The target was a redoxin domain-containing protein from the Parcubacteria group. Its binding site combined helical and loop surfaces, with exposed hydrophobic side chains among polar and charged ones.

Target sequence: MRAPEFITDGEKWLNSEPLKLADLKGKVVLIKFWTFMCSWCQQDLPGIMEIEKKYKDRGLIVLGVHSPETTFERDIEALKKQMKVLKVDFPVLTDNARQNWKAYKVENWPAYYLIDKNGDIVFNILGPGVEGQLEEEVKKLI

The starting minibinder had 74 residues: QLRAAREDISPESTKDFKKFKSKLRALKAKVKDEDYRRYIAKMLKELEKAERKGDKDNFKEFEAFIRFFENALQ

Folding the sequences together gives this model.
């Protein structure tokens, strides 16, 4: 199934310049759908960033889509502050209108989508506690 | 409209609003970070507005906000 291209109307990219999935063909992309007050989303962050560190030189791109659960989580300055506190270093697209949430048919936080080098979603899973499974799937695709 | 709002205000709802206010005030007293203090102050204003109207729609958001800061301070 082809991964939906990011919907960016009224949204911002943090920690990077704007990205398009179409421009990332040839790379494996791991997407984390999260929100900053979600404790389960925070629980997985160290493991996800370790996967990023291990495989970035082998063609893995890790991206976050921040899809708020609460009104407070729509505050971009609060998100930036929490990304510094949590040491989130991968690019994050804000999804305050939940357009990407809807396009990917996400049902809960955290959710992970693995996109192969052709731009197709080949694996998805709900966290927390799935870092080992994610790493095994990443290895198959790199 | 006004009658429905009055009928939704109960002793249990009043107790819940007081509980949320007490927790937010305690958090603000503990937190030194000026950004966090500002966020808590804004949430207190929203809570007081909701209390005045007997509006319980945002109880889950108040609860989530309080829990987030309580956990962050441990």
């Amino acid at each position: 199934m082809r991964a939906p291209e990011f919907i960016t109307d009224g949204e911002k990219w943090l920690n990077s310049e704007p990205l398009k999935l179409a421009d990332l063909k040839g790379k494996v992309v791991l997407i984390k759908f999260w929100t900053f007050m979600c404790s389960w989303c925070q629980q997985d962050l160290p493991g996800i960033m370790e996967i990023e560190k291990k495989y970035k030189d082998r063609g893995l791109i890790v991206l976050g889509v921040h899809s708020p659960e609460t009104t407070f989580e729509r505050d971009i300055e609060a998100l930036k502050k929490q990304m510094k506190v949590l040491k989130v270093d991968f690019p994050v697209l804000t999804d305050n209108a939940r357009q990407n949430w809807k396009a990917y048919k996400v049902e809960n936080w955290p959710a992970y989508y693995l996109i192969d080098k052709n731009g197709d979603i080949v694996f998805n899973i709900l966290g927390p506690g799935v870092e080992g499974q994610l790493e095994e799937e990443v290895k198959k695709l790199i | 409209q006004l009658r429905a709002a009055r009928e939704d205000i109960s002793p249990e709802s009043t107790k819940d609003f007081k509980k949320f206010k007490s927790k937010l005030r305690a958090l603000k007293a503990k937190v030194k970070d000026e950004d966090y203090r500002r966020y808590i102050a804004k949430m207190l204003k929203e809570l007081e507005k909701a209390e005045r109207k007997g509006d319980k729609d945002n109880f889950k958001e108040f609860e989530a906000f309080i829990r987030f800061f309580e956990n962050a301070l441990q």

Structures and outcomes were all computed rather than measured, with each change judged by how a prediction model rated the interface.

At the start, the binder's Asp33 and Asp35 formed salt bridges with target Lys81, and its Tyr36 hydrogen-bonded to target Gln82. Binder Tyr39, Phe65 and Phe69 gathered around target Phe72. Along helix 4, binder Glu61 met target Thr70 and Thr71, while Phe68 lay against target Phe36, Met37 and Gln82. Each round altered the binder and was compared with the reference, the best design up to that point.

The first round, Lys60Arg, left the modelled interface essentially unchanged. This helix 4 lysine had no regular partner, and the arginine only grazed target Glu69 despite their complementary charges. The starting design remained the reference.

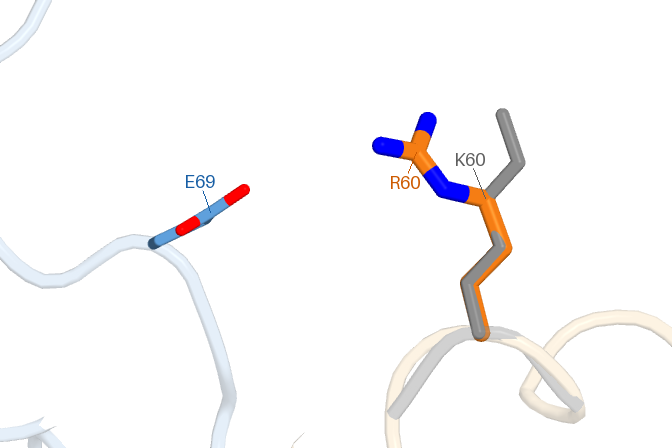
Lys60Arg beside target Glu69, with the old side chain in gray, the new one in orange and target residues in blue. Each close-up shows one of several predicted models, with close polar atoms joined by dashes; the text counts only contacts that most of the models share.

With Lys28Leu, the modelled interface improved, and the variant became the reference. Neither side chain at this helix 2 position made a lasting contact with the target, so contacts did not explain the gain. Leucine may have stabilized the binder's own fold.

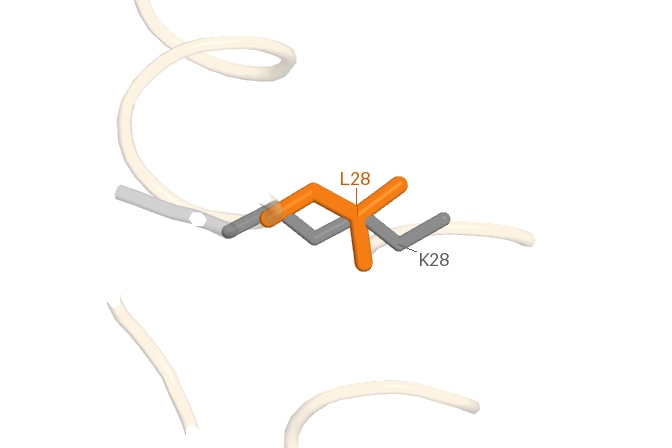
Lys28Leu, with no target residue near enough to draw.

Asp33Asn + Tyr36Glu + Ala64Gly + Phe68Ile was predicted to be severely harmful and was discarded. The model could no longer place the binder reliably. Together, the replacements removed a charge paired with target Lys81, the hydroxyl bonded to target Gln82 and the ring against target Phe36 and Met37, while putting a flexible glycine into helix 4. No single one could be blamed.

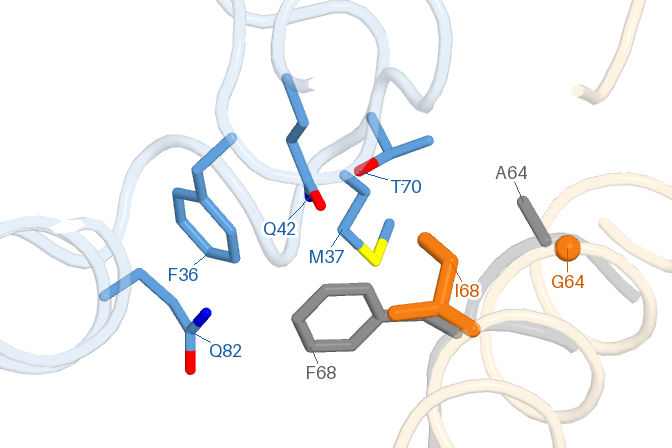
Phe68Ile and Ala64Gly laid onto the earlier pose, with target Phe36, Met37, Gln42, Thr70 and Gln82.

Ala64Met improved the modelled interface and was carried forward. The small helix 4 alanine had only brushed target Met37 and Thr70, whereas methionine packed against target Glu69 and Thr70. Its long, flexible side chain probably filled space along this loop that alanine had left empty.

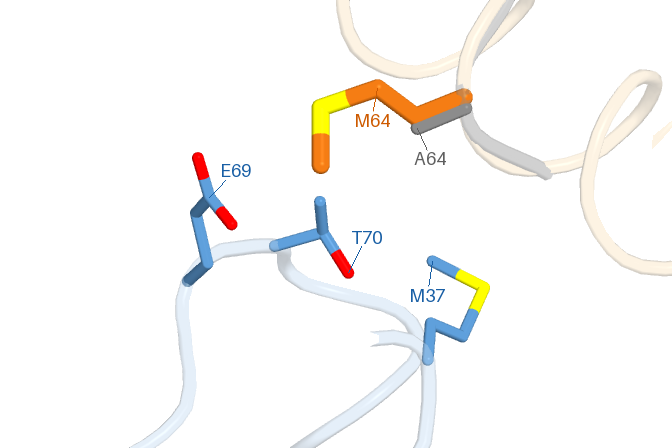
Ala64Met with target Met37, Glu69 and Thr70.

Asn71Arg was predicted to be harmless but no help, so the reference stood. Near the end of helix 4, asparagine had made no consistent contact. Arginine reached as far as target Met37 and Ser39 but touched them only lightly.

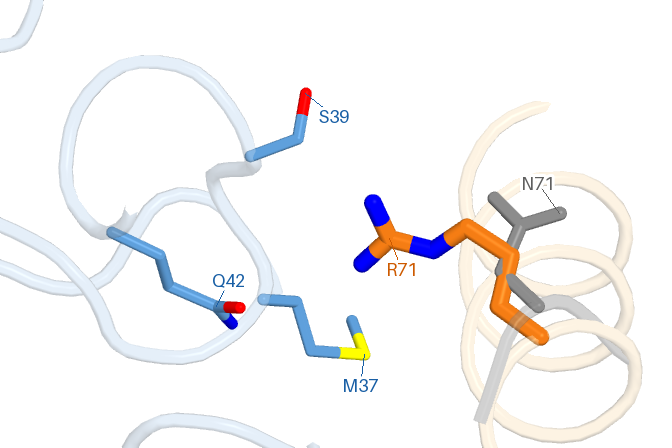
Asn71Arg with target Met37, Ser39 and Gln42.

Glu12Asp made no appreciable difference to the prediction and was not kept. It shortened an acidic side chain in helix 2, and neither version engaged the target.

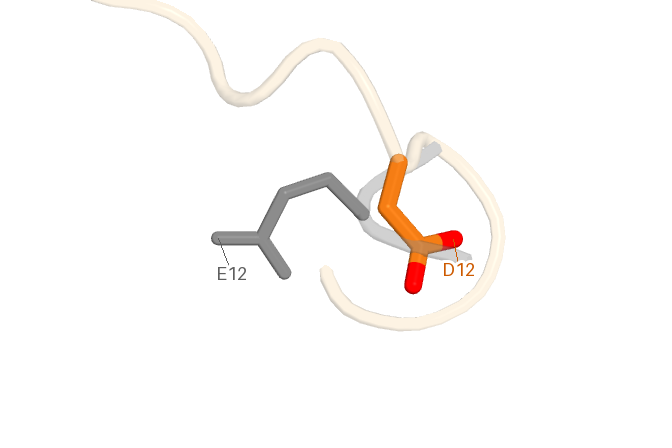
Glu12Asp, with no target residue within drawing range.

The modelled interface deteriorated sharply with Phe68Pro, which was dropped. No dependable binding pose remained. Proline could not cover target Phe36, Met37 and Gln82 as the phenyl ring had, and it lacks the backbone NH that a helix needs for hydrogen bonding. Lost packing and a distorted helix 4 were both plausible causes.

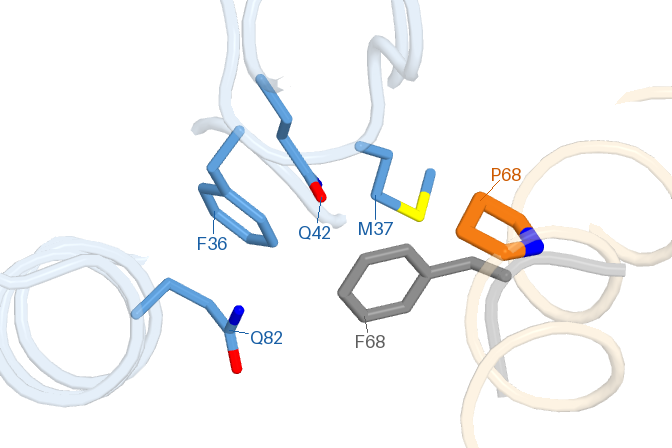
Phe68Pro laid onto the earlier pose, with target Phe36, Met37, Gln42 and Gln82.

Phe65Tyr came out level with the reference in the prediction and was not adopted. The tyrosine in helix 4 still lay against target Phe72, and it added packing on target Met37 and Thr70 and a hydrogen bond to the backbone of Phe72. Binder Met43 also came to rest on Phe72. The cost of stripping water from the hydroxyl may have offset these extra contacts.

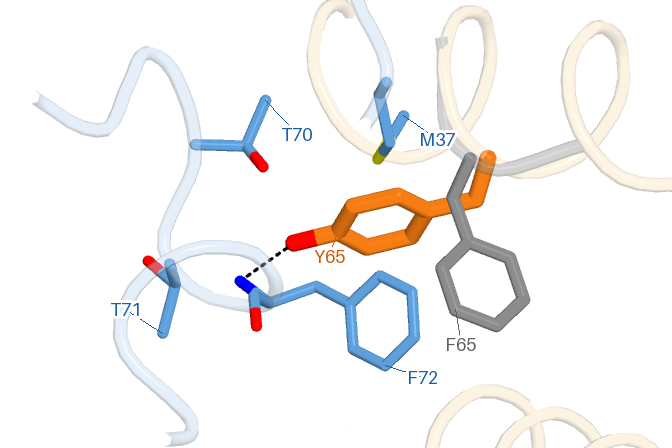
Phe65Tyr with target Met37, Thr70, Thr71 and Phe72.

Tyr36Phe was predicted to be harmful, and the tyrosine stayed. The ring in helix 3 still packed on target Lys81, but the hydrogen bond to target Gln82 was gone. Because the two side chains differ only by a hydroxyl, that bond was the likely reason for the preference.

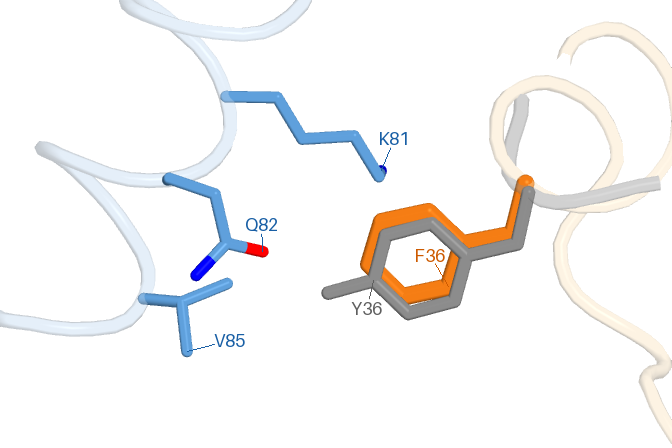
Tyr36Phe with target Lys81, Gln82 and Val85.

Phe59Leu had a neutral predicted effect and was set aside. Although it belonged to helix 4, this position held no steady contact with the target as either an aromatic or an aliphatic residue.

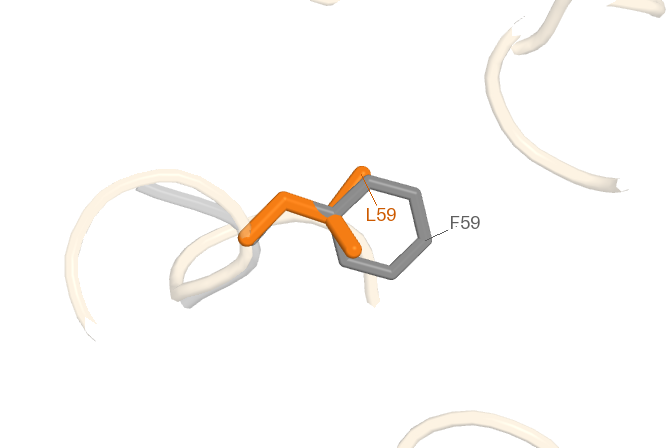
Phe59Leu, with no target residue close enough to show.

Under Tyr36Leu + Phe65Leu + Phe68Met + Phe69Leu, the modelled interface deteriorated drastically, and the set was rejected. The binder's position became uncertain. These rings had covered target Lys81, Phe72, Phe36 and Met37, and their substitutes were all hydrophobic, which suggested that greasiness alone was insufficient. Ring shape may have mattered, but the hydroxyl of binder Tyr36 was lost too, and the effects could not be separated.

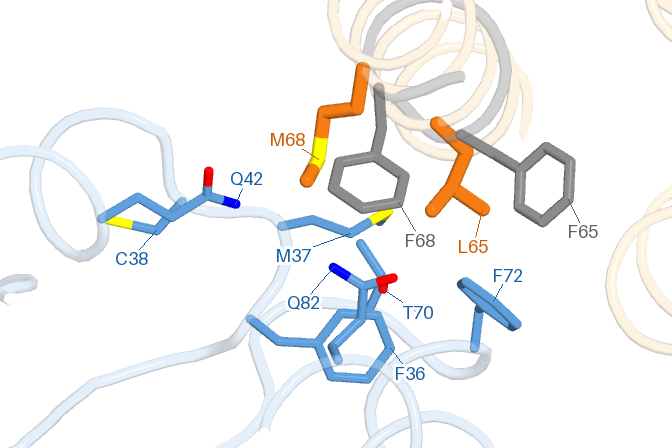
Phe68Met and Phe65Leu laid onto the earlier pose, with target Phe36, Met37, Cys38, Gln42, Thr70, Phe72 and Gln82.

Glu61Tyr was predicted to be very harmful and went no further. The helix 4 glutamate had packed on target Thr70 and hydrogen-bonded to both the backbone and the side chain of target Thr71. With tyrosine, the model found no convincing arrangement of the complex. A carboxylate can accept bonds from a backbone NH and a neighbouring hydroxyl at once, a fit that a bulky phenol probably could not reproduce.

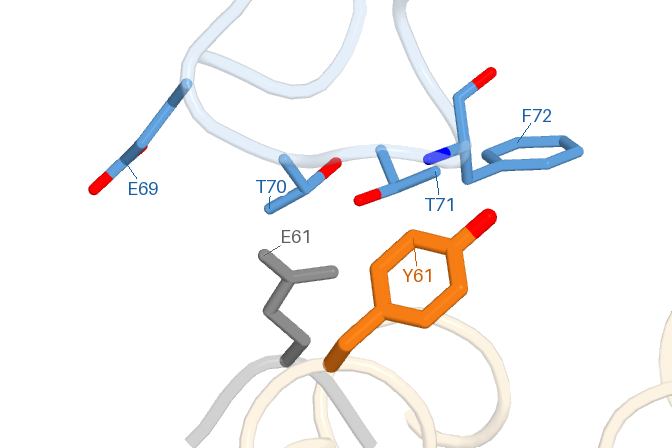
Glu61Tyr with target Glu69, Thr70, Thr71 and Phe72.

Val31Met + Glu34Ala + Lys60Arg + Asn71Arg improved the modelled interface and became the reference. Binder Arg60 now formed a salt bridge with target Glu69, and Arg71 hydrogen-bonded to the backbone of target Met37, where the old side chains had lacked partners. Positions 31, in a loop, and 34, in helix 3, had no stable target contact before or after. The new polar bonds were a tempting explanation, but each arginine had been neutral when tried alone on an earlier reference, so the credit belonged to the combination.

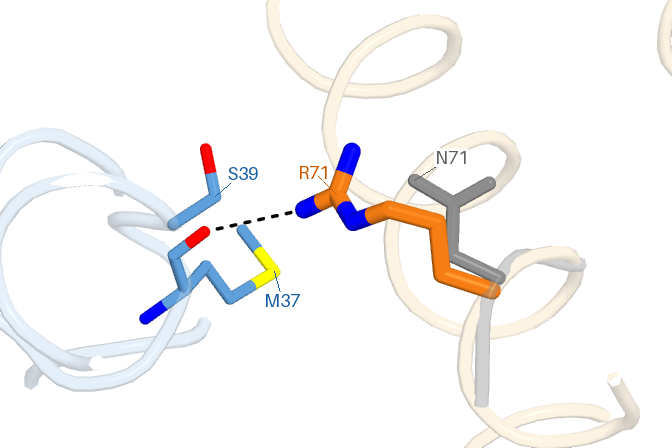
Asn71Arg with target Met37 and Ser39.

The modelled interface held steady with Arg6Ser, and the reference was retained. This helix 1 position did not engage the target with either the long, charged side chain or the short, polar one.

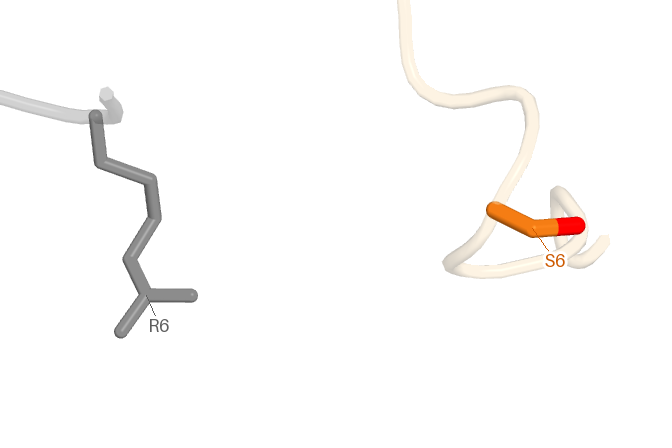
Arg6Ser, with the old binder laid onto the new pose and no target residue near enough to draw.

With Asp35Tyr + Met64Tyr + Phe68Trp + Phe69Trp, the modelled interface deteriorated, and none of the replacements was kept. Binder Tyr35 hydrogen-bonded to target Asp75 and packed on Asp75, Glu77 and Lys81, but it gave up the salt bridge to Lys81. Binder Tyr64 merely skimmed target Met37 and Thr70, losing methionine's packing. Trp68 kept the old ring's partners and added target Phe72, on which Trp69 also rested.

The pose shifted as well. Binder Tyr36 lost its bond to target Gln82 and gained packing on Phe72 and Ala78, Tyr39 moved from target Ala78 toward Asp75, and Arg71 let go of the target Met37 backbone. The larger rings may together have pushed the binder out of its earlier fit.

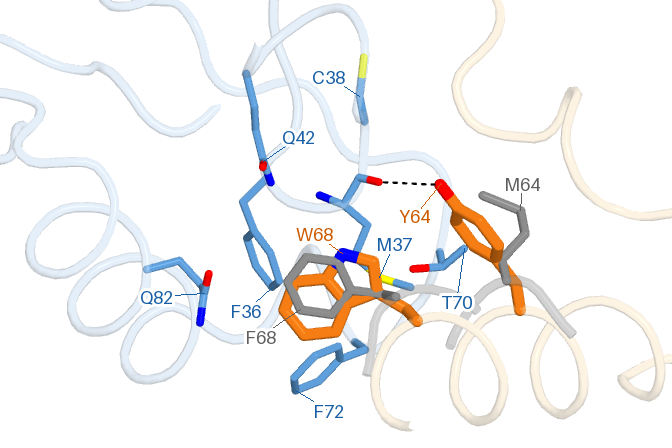
Phe68Trp and Met64Tyr with target Phe36, Met37, Cys38, Gln42, Thr70, Phe72 and Gln82.

Glu61Arg was predicted to do great harm, and glutamate was retained. As with tyrosine here, the model could not settle on a pose. Arginine is longer, positive and a hydrogen-bond donor, so both results pointed to a need for a suitably sized acceptor facing target Thr71.

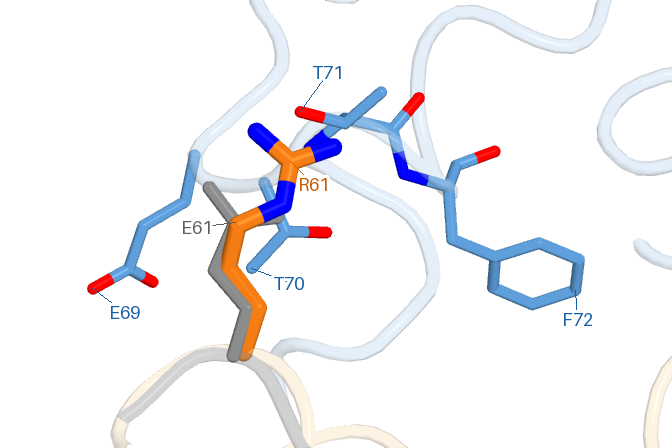
Glu61Arg laid onto the earlier pose, with target Glu69, Thr70, Thr71 and Phe72.

The best design overall carried Lys28Leu + Val31Met + Glu34Ala + Lys60Arg + Ala64Met + Asn71Arg. Its interface was modelled with confidence and was greatly improved over the start.

Final sequence: QLRAAREDISPESTKDFKKFKSKLRALLAKMKDADYRRYIAKMLKELEKAERKGDKDNFREFEMFIRFFERALQ

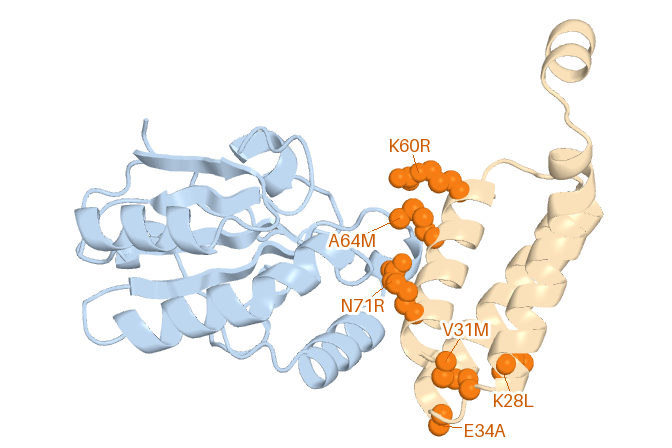
The whole final complex, with the target in pale blue, the binder in pale orange and side chains that differ from the start as orange spheres.

For this target, the predictions favored an aromatic core held in place by specific polar bonds. The clearest preferences were for binder Glu61 against target Thr71, Tyr36 with its hydroxyl on target Gln82, and Phe68 over proline against target Phe36 and Met37. Binder Tyr39, Phe65 and Phe69 enclosed target Phe72, with tyrosine equally acceptable at 65. Binder Asp33 and Asp35 complemented target Lys81, though neither was tested alone.

Around that core, the predictions favored a flexible methionine at binder position 64 against target Glu69 and Thr70, and leucine at 28, away from the contact surface. Arginines at 60 and 71 were favored only as part of the set with Met31 and Ala34. The changes to avoid were a bulky or positive residue at 61, loss of the hydroxyl at 36, proline at 68, and wholesale exchange of interface side chains for either aliphatic residues or larger rings.